# Fitting a nanobody to the helices of FliT

A helical surface that mixes leucine and methionine with polar and charged side chains poses a chemical problem: a binder must cover the greasy patches without leaving buried polar groups unpaired. The target here is the flagellar protein FliT from Pseudidiomarina. All structures and binding outcomes below come from computation, not measurement.

Target sequence: MSYQALLEHSNKMLDSVRNGDWDTLIETEVEYVREVERLSYAESGVELSDEQKLQKMTLLHTIMDQDREIRERLIERRAKLEETLLSMQKKQQLEHSYRN

Starting nanobody: QVQLVESGGGLVQAGGSLRLSCTASGRTSSIAVVAWFRQAPGKEREFLATVFLSTGATYYMDSVKGRFTISRDKGKNTVYLQMDSLKPEDTAVYYCTALLRDDLDEYYWGQGTQVTVSS

The predicted pose of the binder on its target:
Amino acid sequence: MSYQALLEHSNKMLDSVRNGDWDTLIETEVEYVREVERLSYAESGVELSDEQKLQKMTLLHTIMDQDREIRERLIERRAKLEETLLSMQKKQQLEHSYRN
Amino acid sequence: QVQLVESGGGLVQAGGSLRLSCTASGRTSSIAVVAWFRQAPGKEREFLATVFLSTGATYYMDSVKGRFTISRDKGKNTVYLQMDSLKPEDTAVYYCTALLRDDLDEYYWGQGTQVTVSS
């Protein structure tokens, strides 16, 4: 059982967020969720060795840490988009007032 | 591309203490976790403790909890295992190992250091 693919998707999601590549983030998230579901099903009823338990713990710890940064950057992006939309609404209202 | 070297093993009387060191070289910035395992003659390798290098979080197996302490230096190139209240059943070869953030399927192992606890 390999955790490498899940880690690769999470790393790609993190890189995408850091570079502002939102299209890649969305596409990779779909693949990430699919992989999580596949591993969850594959692990049902399986007893892990000590080495496999450490690999899983390490994966989960890494992904949770990366997920926190991804969430923080998404919140920041949403706030920036809201600010931009409000600014555009004010500009549109002001232009409308001056013309009329 | 990571090499690990254990040191600090030796002979100690029951109730005594030892500190093991694990020094990493190579792609040390890519290490996600360092862990200690041990193997007694005729037994399977046993996980003992780990430290996650990004957060400093630690985890211990019940058999060593309260007696063993894992720690690291500032550079994260050396990880220690402080072993207190040693028992004859702690006699084993102790190994440090690492997993890298970019390849969790491959363990990097040291050559091991012998710890012998006499009664």

Numbering runs sequentially along each chain, without an antibody scheme. Residues belong to the binder unless assigned to the target, and CDR1 to CDR3 are its binding loops. Each round edits the working design, the best so far.

## Round 1: p.Ala32Leu, p.Phe52Asn

Q: What follows from enlarging a CDR1 alanine and replacing a CDR2 ring with an amide?

A: Predicted binding is greatly reduced, so neither edit stays. Phe52 lies against target Met57, Thr58 and His61, while Ala32 only grazes FliT. The variant cannot be placed reliably; losing the aromatic cover is one possible cause.

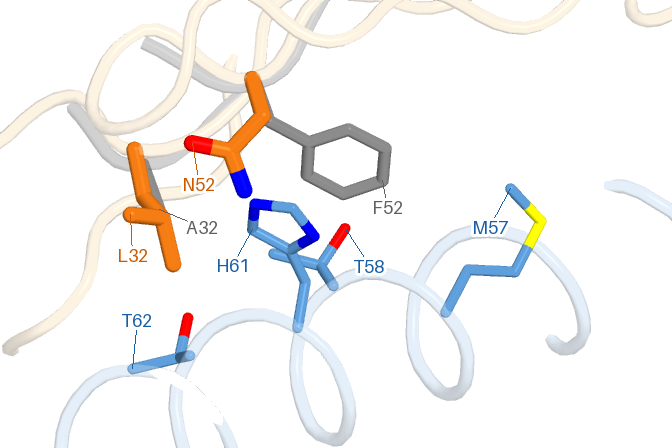
Edits p.Phe52Asn and p.Ala32Leu are overlaid on the earlier pose, old side chains gray and new orange, with target Met57, Thr58, His61 and Thr62 in blue. These views use one predicted model apiece and draw its polar contacts as dashes; some don't hold up in repeat predictions, and the text doesn't count them.

## Round 2: p.Tyr107Ile

Q: How does isoleucine compare with tyrosine in CDR3?

A: Predicted binding is improved, and this becomes the working design. Ile107 keeps the packing against target Glu51 and Gln55, but gives up contact with target Leu54 and a hydrogen bond to the Glu51 backbone. A compact aliphatic group apparently fits well enough to make that bond dispensable.

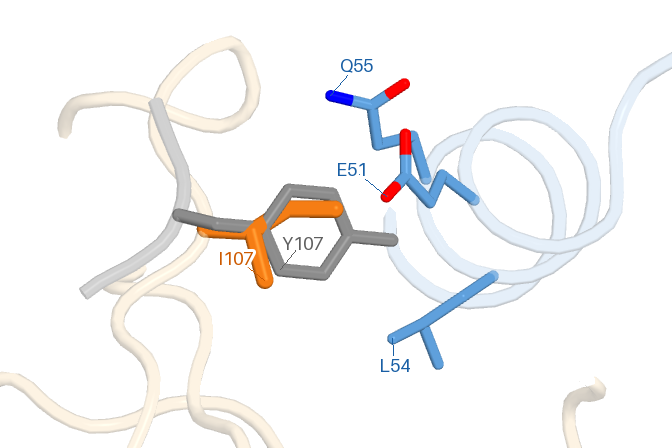
Edit p.Tyr107Ile sits beside target Glu51, Leu54 and Gln55.

## Round 3: p.Arg101Lys, p.Leu104Ile

Q: What do two conservative CDR3 swaps do?

A: They are predicted to improve binding, and both are kept. Ile104 trades target Thr58 for Tyr3, retaining packing on FliT's Leu7 and Leu59 and backbone hydrogen bonds to its Gln4 and Gln55. Residue 101 stays peripheral, so the altered branching at 104 is the likelier, though unisolated, cause.

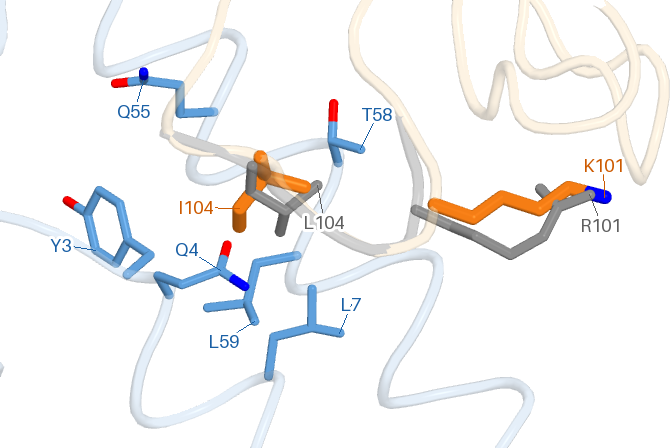
Edits p.Leu104Ile and p.Arg101Lys appear with target Tyr3, Leu7, Thr58 and Leu59.

## Round 4: p.Ser54Phe, p.Ala57Ile, p.Thr97Lys

Q: What if three small CDR2 and CDR3 residues grow?

A: The variant is a far poorer predicted binder and is discarded. Ser54 and Ala57 originally skim target His61, and Thr97 skims target Leu54. Crowding or a buried charge could be responsible, but no dependable pose shows which.

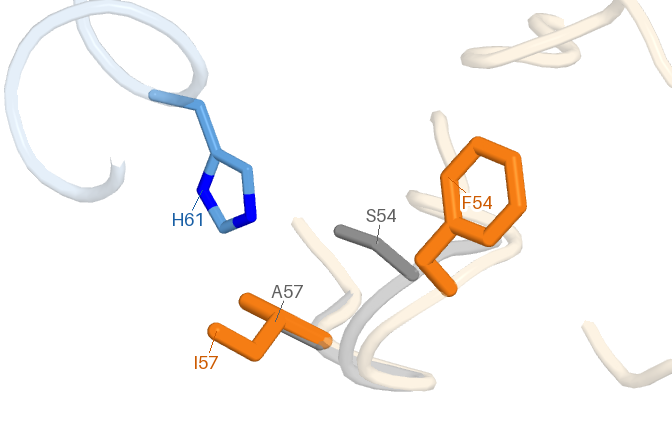
Edits p.Ala57Ile and p.Ser54Phe are overlaid on the earlier pose near target His61.

## Round 5: p.Thr55Val, p.Leu99Gln

Q: What happens when CDR2 loses a hydroxyl and CDR3 gains an amide?

A: Predicted binding falls sharply, and the pair is dropped. Valine cannot reproduce Thr55's hydrogen bond to target His61, and glutamine brings polarity where Leu99 meets target Leu54, Gln55 and Thr58. With the new arrangement uncertain, either could matter.

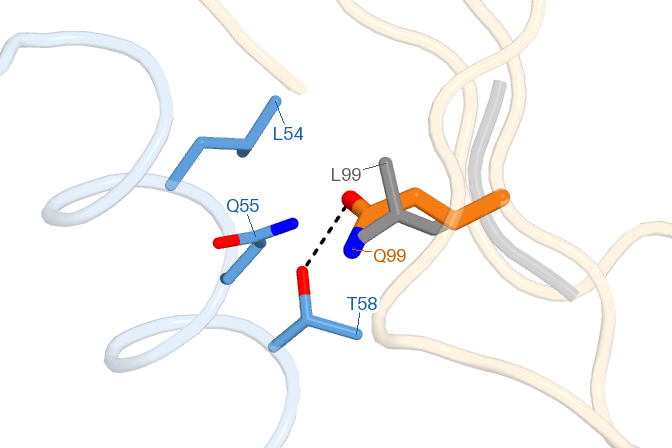
Edit p.Leu99Gln is shown with target Leu54, Gln55 and Thr58.

## Round 6: p.Phe52Leu, p.Thr55Ile

Q: How do two aliphatic replacements fare in CDR2?

A: They are predicted to impair binding severely and are not kept. Phe52's ring covered target Met57 and His61, and Thr55 hydrogen-bonded to that histidine. No trustworthy pose emerges, but hydrophobicity alone seems insufficient here.

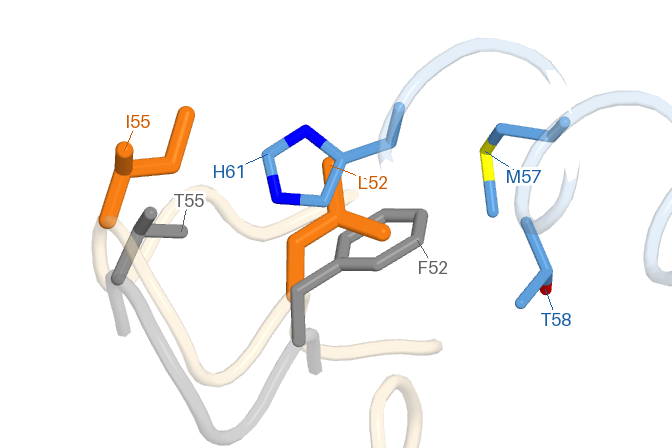
Edits p.Phe52Leu and p.Thr55Ile appear with target Met57, Thr58 and His61.

## Round 7: p.Thr55Asn, p.Asp102Glu, p.Asp105Glu

Q: What comes of an amide in CDR2 and longer acids in CDR3?

A: Predicted binding is reduced, so the working design stands. Asn55 loses the hydrogen bond to target His61, and Glu105 the one to target Ser2; Glu102 keeps its backbone bond to target Gln4. A new bond from Ser54 to target Asp65 apparently cannot compensate.

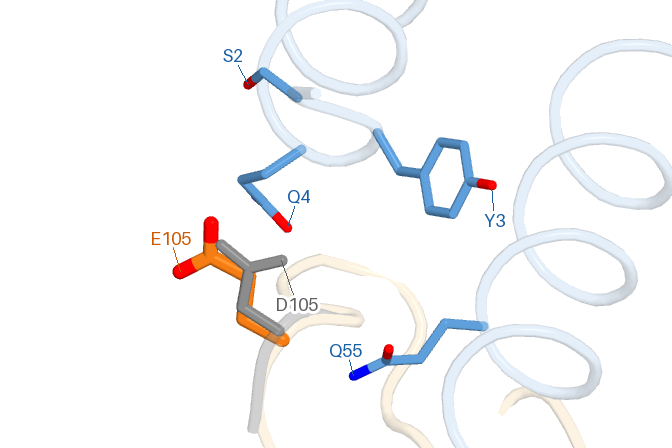
Edit p.Asp105Glu is drawn with target Ser2, Tyr3, Gln4 and Gln55.

## Round 8: p.Phe52Arg, p.Tyr59Glu, p.Leu99Tyr

Q: Suppose two CDR2 rings become charges and CDR3 gains a ring?

A: This variant is predicted to bind far worse and is set aside. Phe52 and Tyr59 both covered target Met57, a greasy side chain that charges probably suit poorly. Tyr99 might also crowd the helix, though the pose is too uncertain to tell.

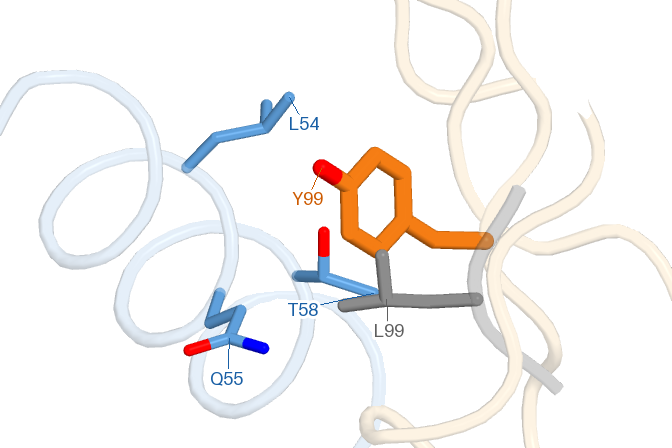
Edit p.Leu99Tyr appears with target Leu54, Gln55 and Thr58.

## Round 9: p.Thr55Ser

Q: What does removing this CDR2 methyl group do?

A: Predicted binding is essentially unchanged, and Thr55 stays. Serine loses the packing against target His61 but preserves the hydrogen bond, suggesting that the methyl contributes little.

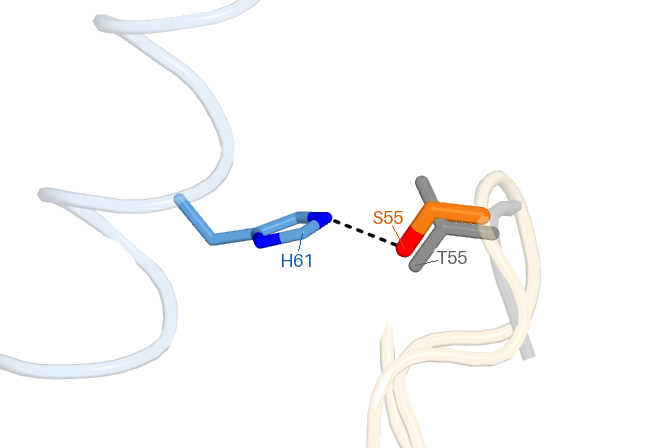
Edit p.Thr55Ser sits beside target His61.

## Round 10: p.Thr55Asp, p.Asp103Asn

Q: What if CDR2 gains an acid while CDR3 loses one?

A: The result is a better predicted binder, and both edits carry forward. Asp55 hydrogen-bonds to target His61 despite the nearby negative charge of target Asp65. Residue 103 only brushes target Gln4, before and after. A carboxylate may partner histidine better, but neutralizing 103 could also contribute.

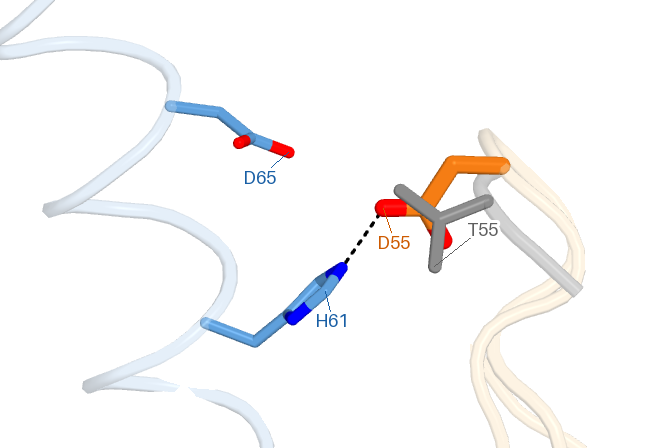
Edit p.Thr55Asp is shown with target His61 and Asp65.

## Round 11: p.Ser29Asp, p.Leu99Ile

Q: How do a CDR1 acid and a rebranched CDR3 side chain fare?

A: Predicted binding stays about level, and neither is adopted. Residue 29 makes no lasting contact with FliT, while Ile99 meets target Leu54, Gln55 and Thr58 just as leucine does.

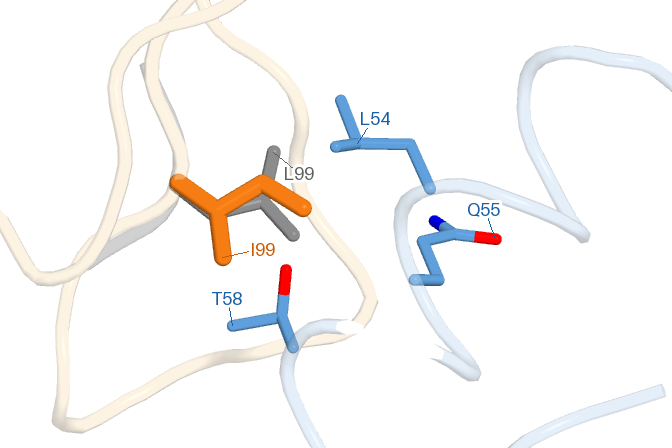
Edit p.Leu99Ile lies beside target Leu54, Gln55 and Thr58.

## Round 12: p.Leu53Ile, p.Leu99Ile

Q: What if that CDR3 edit accompanies a CDR2 isoleucine instead?

A: Predicted binding is again about the same, leaving the working design in place. Residue 53 stays off the interface and Ile99 keeps leucine's partners. Small shifts elsewhere, including Trp109 reaching target Glu51, bring no evident gain.

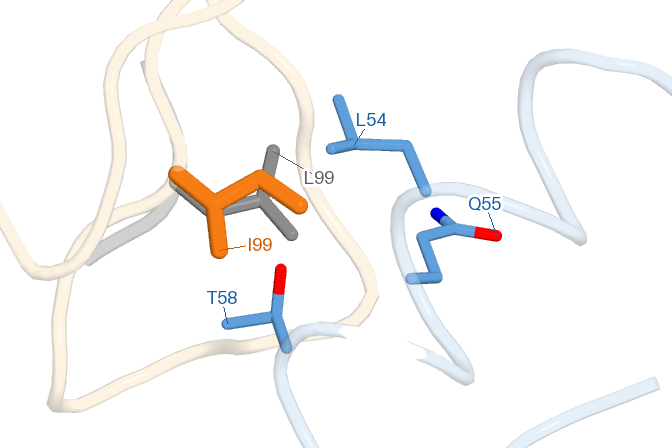
Target Leu54, Gln55 and Thr58 are drawn around p.Leu99Ile.

## Round 13: p.Leu99Phe, p.Asp105Ala

Q: What results from adding a ring and trimming an acid in CDR3?

A: Predicted binding is greatly reduced, and both edits are dropped. Phe99 retains leucine's partners, but Ala105 loses the hydrogen bonds to target Ser2 and Gln55. Framework Phe47 also leaves target Leu54 and Met57. Extra bulk, lost polar anchoring or both may explain this.

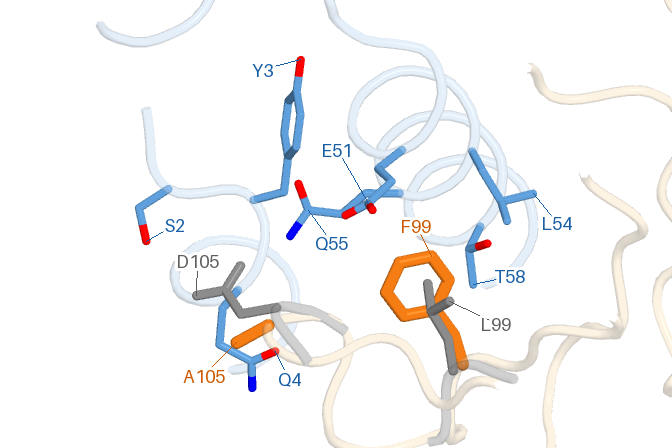
Edits p.Leu99Phe and p.Asp105Ala appear with target Ser2, Gln4, Leu54, Gln55 and Thr58.

## Round 14: p.Phe52His, p.Ile107Gln

Q: How do polar replacements for CDR2 and CDR3 hydrophobes compare?

A: They make a much poorer predicted binder, which is discarded. His52 keeps target His61 but releases Met57 and Thr58, and Gln107 loses the packing on target Glu51 and Gln55. Thinner coverage of both patches is the probable cause.

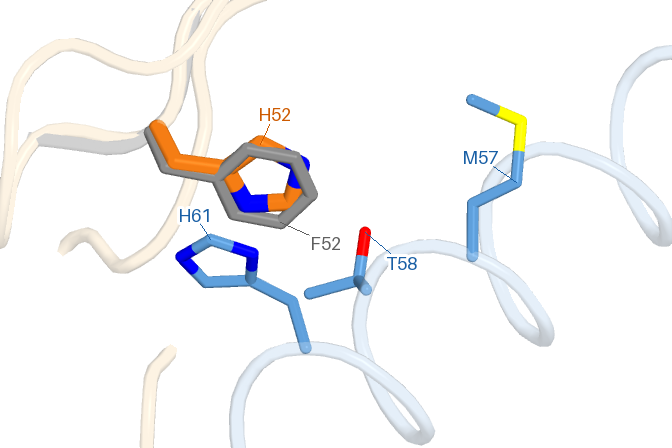
Edit p.Phe52His is drawn with target Met57, Thr58 and His61.

## Round 15: p.Phe52Gly, p.Asp55Ala, p.Ile104Val

Q: What happens when three CDR2 and CDR3 residues shrink?

A: Binding is predicted to be far worse, so none is retained. The nanobody shifts: Gly52 loses the ring's packing, Ala55 leaves target His61 for Asp65, Arg68 and Glu69, and Val104 loses target Leu59 and Gln55. The larger residues may together hold the binder in register.

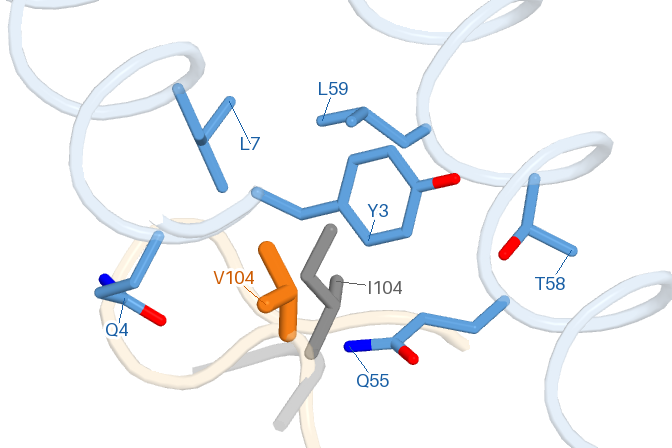
Edit p.Ile104Val appears with target Tyr3, Gln4, Leu7, Gln55 and Leu59.

## Round 16: p.Ala32Thr, p.Val33Gln, p.Phe52Ile

Q: What follows from a more polar CDR1 and an isoleucine in CDR2?

A: Predicted binding drops steeply, and the working design stands. Gln33 hydrogen-bonds to target Thr58 and reaches Leu54, while Thr32 remains marginal. However, Ile52 loses target Met57 and Thr58, and Leu99 also leaves that threonine. The lost packing seems to outweigh the new bond.

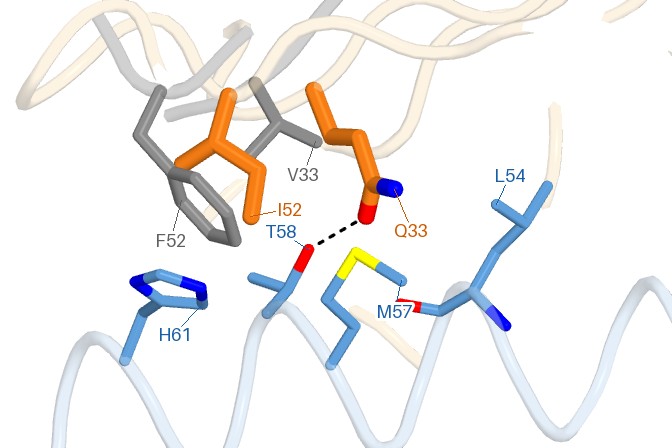
Edits p.Phe52Ile and p.Val33Gln are shown with target Leu54, Met57, Thr58 and His61.

## Round 17: p.Thr50Ile, p.Tyr59Arg, p.Asp102Gln

Q: What if CDR2 gains a hydrophobe and a base while CDR3 loses an acid?

A: Predicted binding is roughly unchanged, and nothing carries forward. Ile50 settles against target Leu54, but Arg59 scarcely reaches target Met57, so gain and loss may cancel. Gln102 still bonds to target Gln4 through its backbone, which needs no particular side chain.

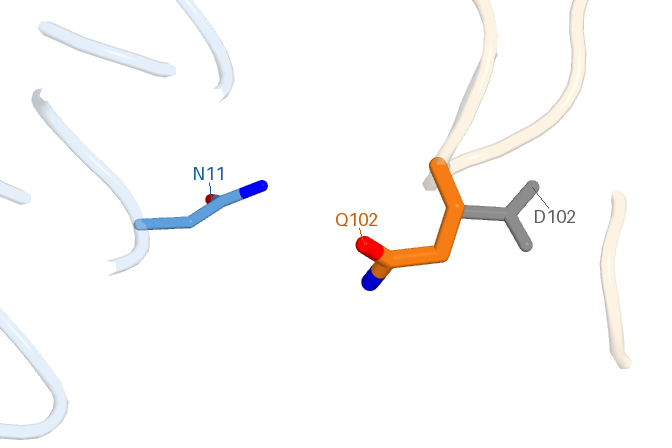
Edit p.Asp102Gln is drawn with target Asn11.

## Round 18: p.Ala32Leu, p.Thr50Ile, p.Ser54Ala

Q: How does making CDR1 and CDR2 more hydrophobic play out?

A: Predicted binding is improved, and all three edits are kept. Leu32 now rests on target Thr58 and Ile50 on target Leu54, where their predecessors hardly reached, while Ala54 makes no stable contact. Tyr59 gains packing and a hydrogen bond with target His61, although Phe52 leaves target Met57. Filling gaps plausibly helps, but no edit is isolated. Leu32's presence here suggests that round 1 suffered mainly from Asn52.

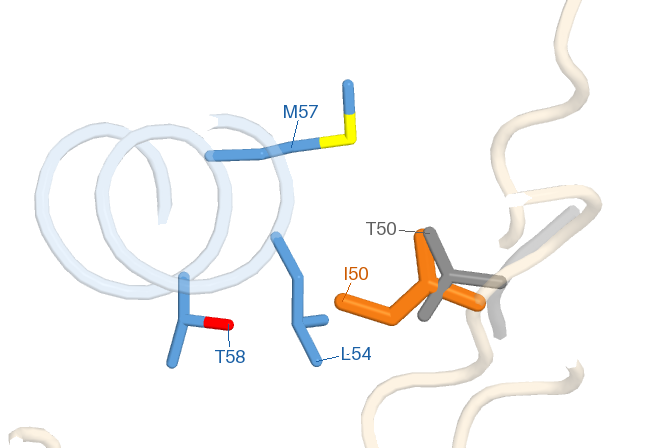
Edit p.Thr50Ile appears with target Leu54, Met57 and Thr58.

## The resulting design

The round 18 variant is the best overall and is predicted to bind far better than the start, with a confidently modelled interface. It carries p.Ala32Leu, p.Thr50Ile, p.Ser54Ala, p.Thr55Asp, p.Arg101Lys, p.Asp103Asn, p.Leu104Ile and p.Tyr107Ile.

Final sequence: QVQLVESGGGLVQAGGSLRLSCTASGRTSSILVVAWFRQAPGKEREFLAIVFLADGATYYMDSVKGRFTISRDKGKNTVYLQMDSLKPEDTAVYYCTALLKDNIDEIYWGQGTQVTVSS

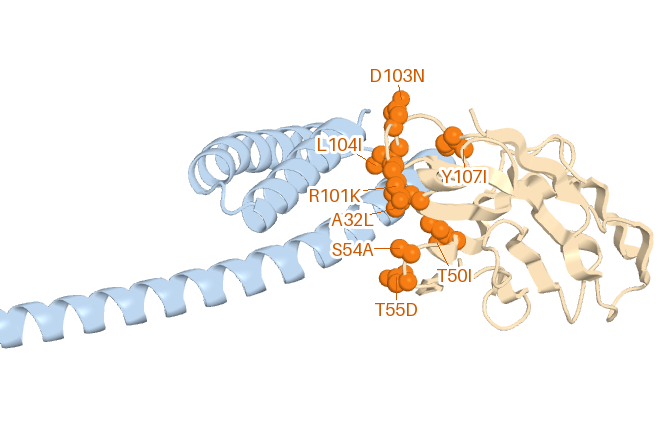
The final complex shows FliT in pale blue and the nanobody in pale orange, with side chains changed from the start as orange spheres.

## What FliT wants from a binder

The predictions favor close hydrophobic cover of target Leu54, Met57 and Thr58, supplied by binder Leu32, Val33, Ala35, Phe37, Phe47, Ile50, Phe52, Tyr59 and leucine or isoleucine at 99. They also favor isoleucine at 104, against target Tyr3, Leu7 and Leu59, and at 107, against target Glu51 and Gln55.

Around this core, they favor short hydrogen-bonding side chains: aspartate, threonine or serine at 55 for target His61, and Asp105 for target Ser2.

They argue against replacing Phe52, putting polar or aromatic residues at 99, altering Asp105, or enlarging 54, 57 and 97 together. Each of these warnings rests on combined edits, with the most consistent evidence at Phe52, where every replacement accompanies a large predicted loss.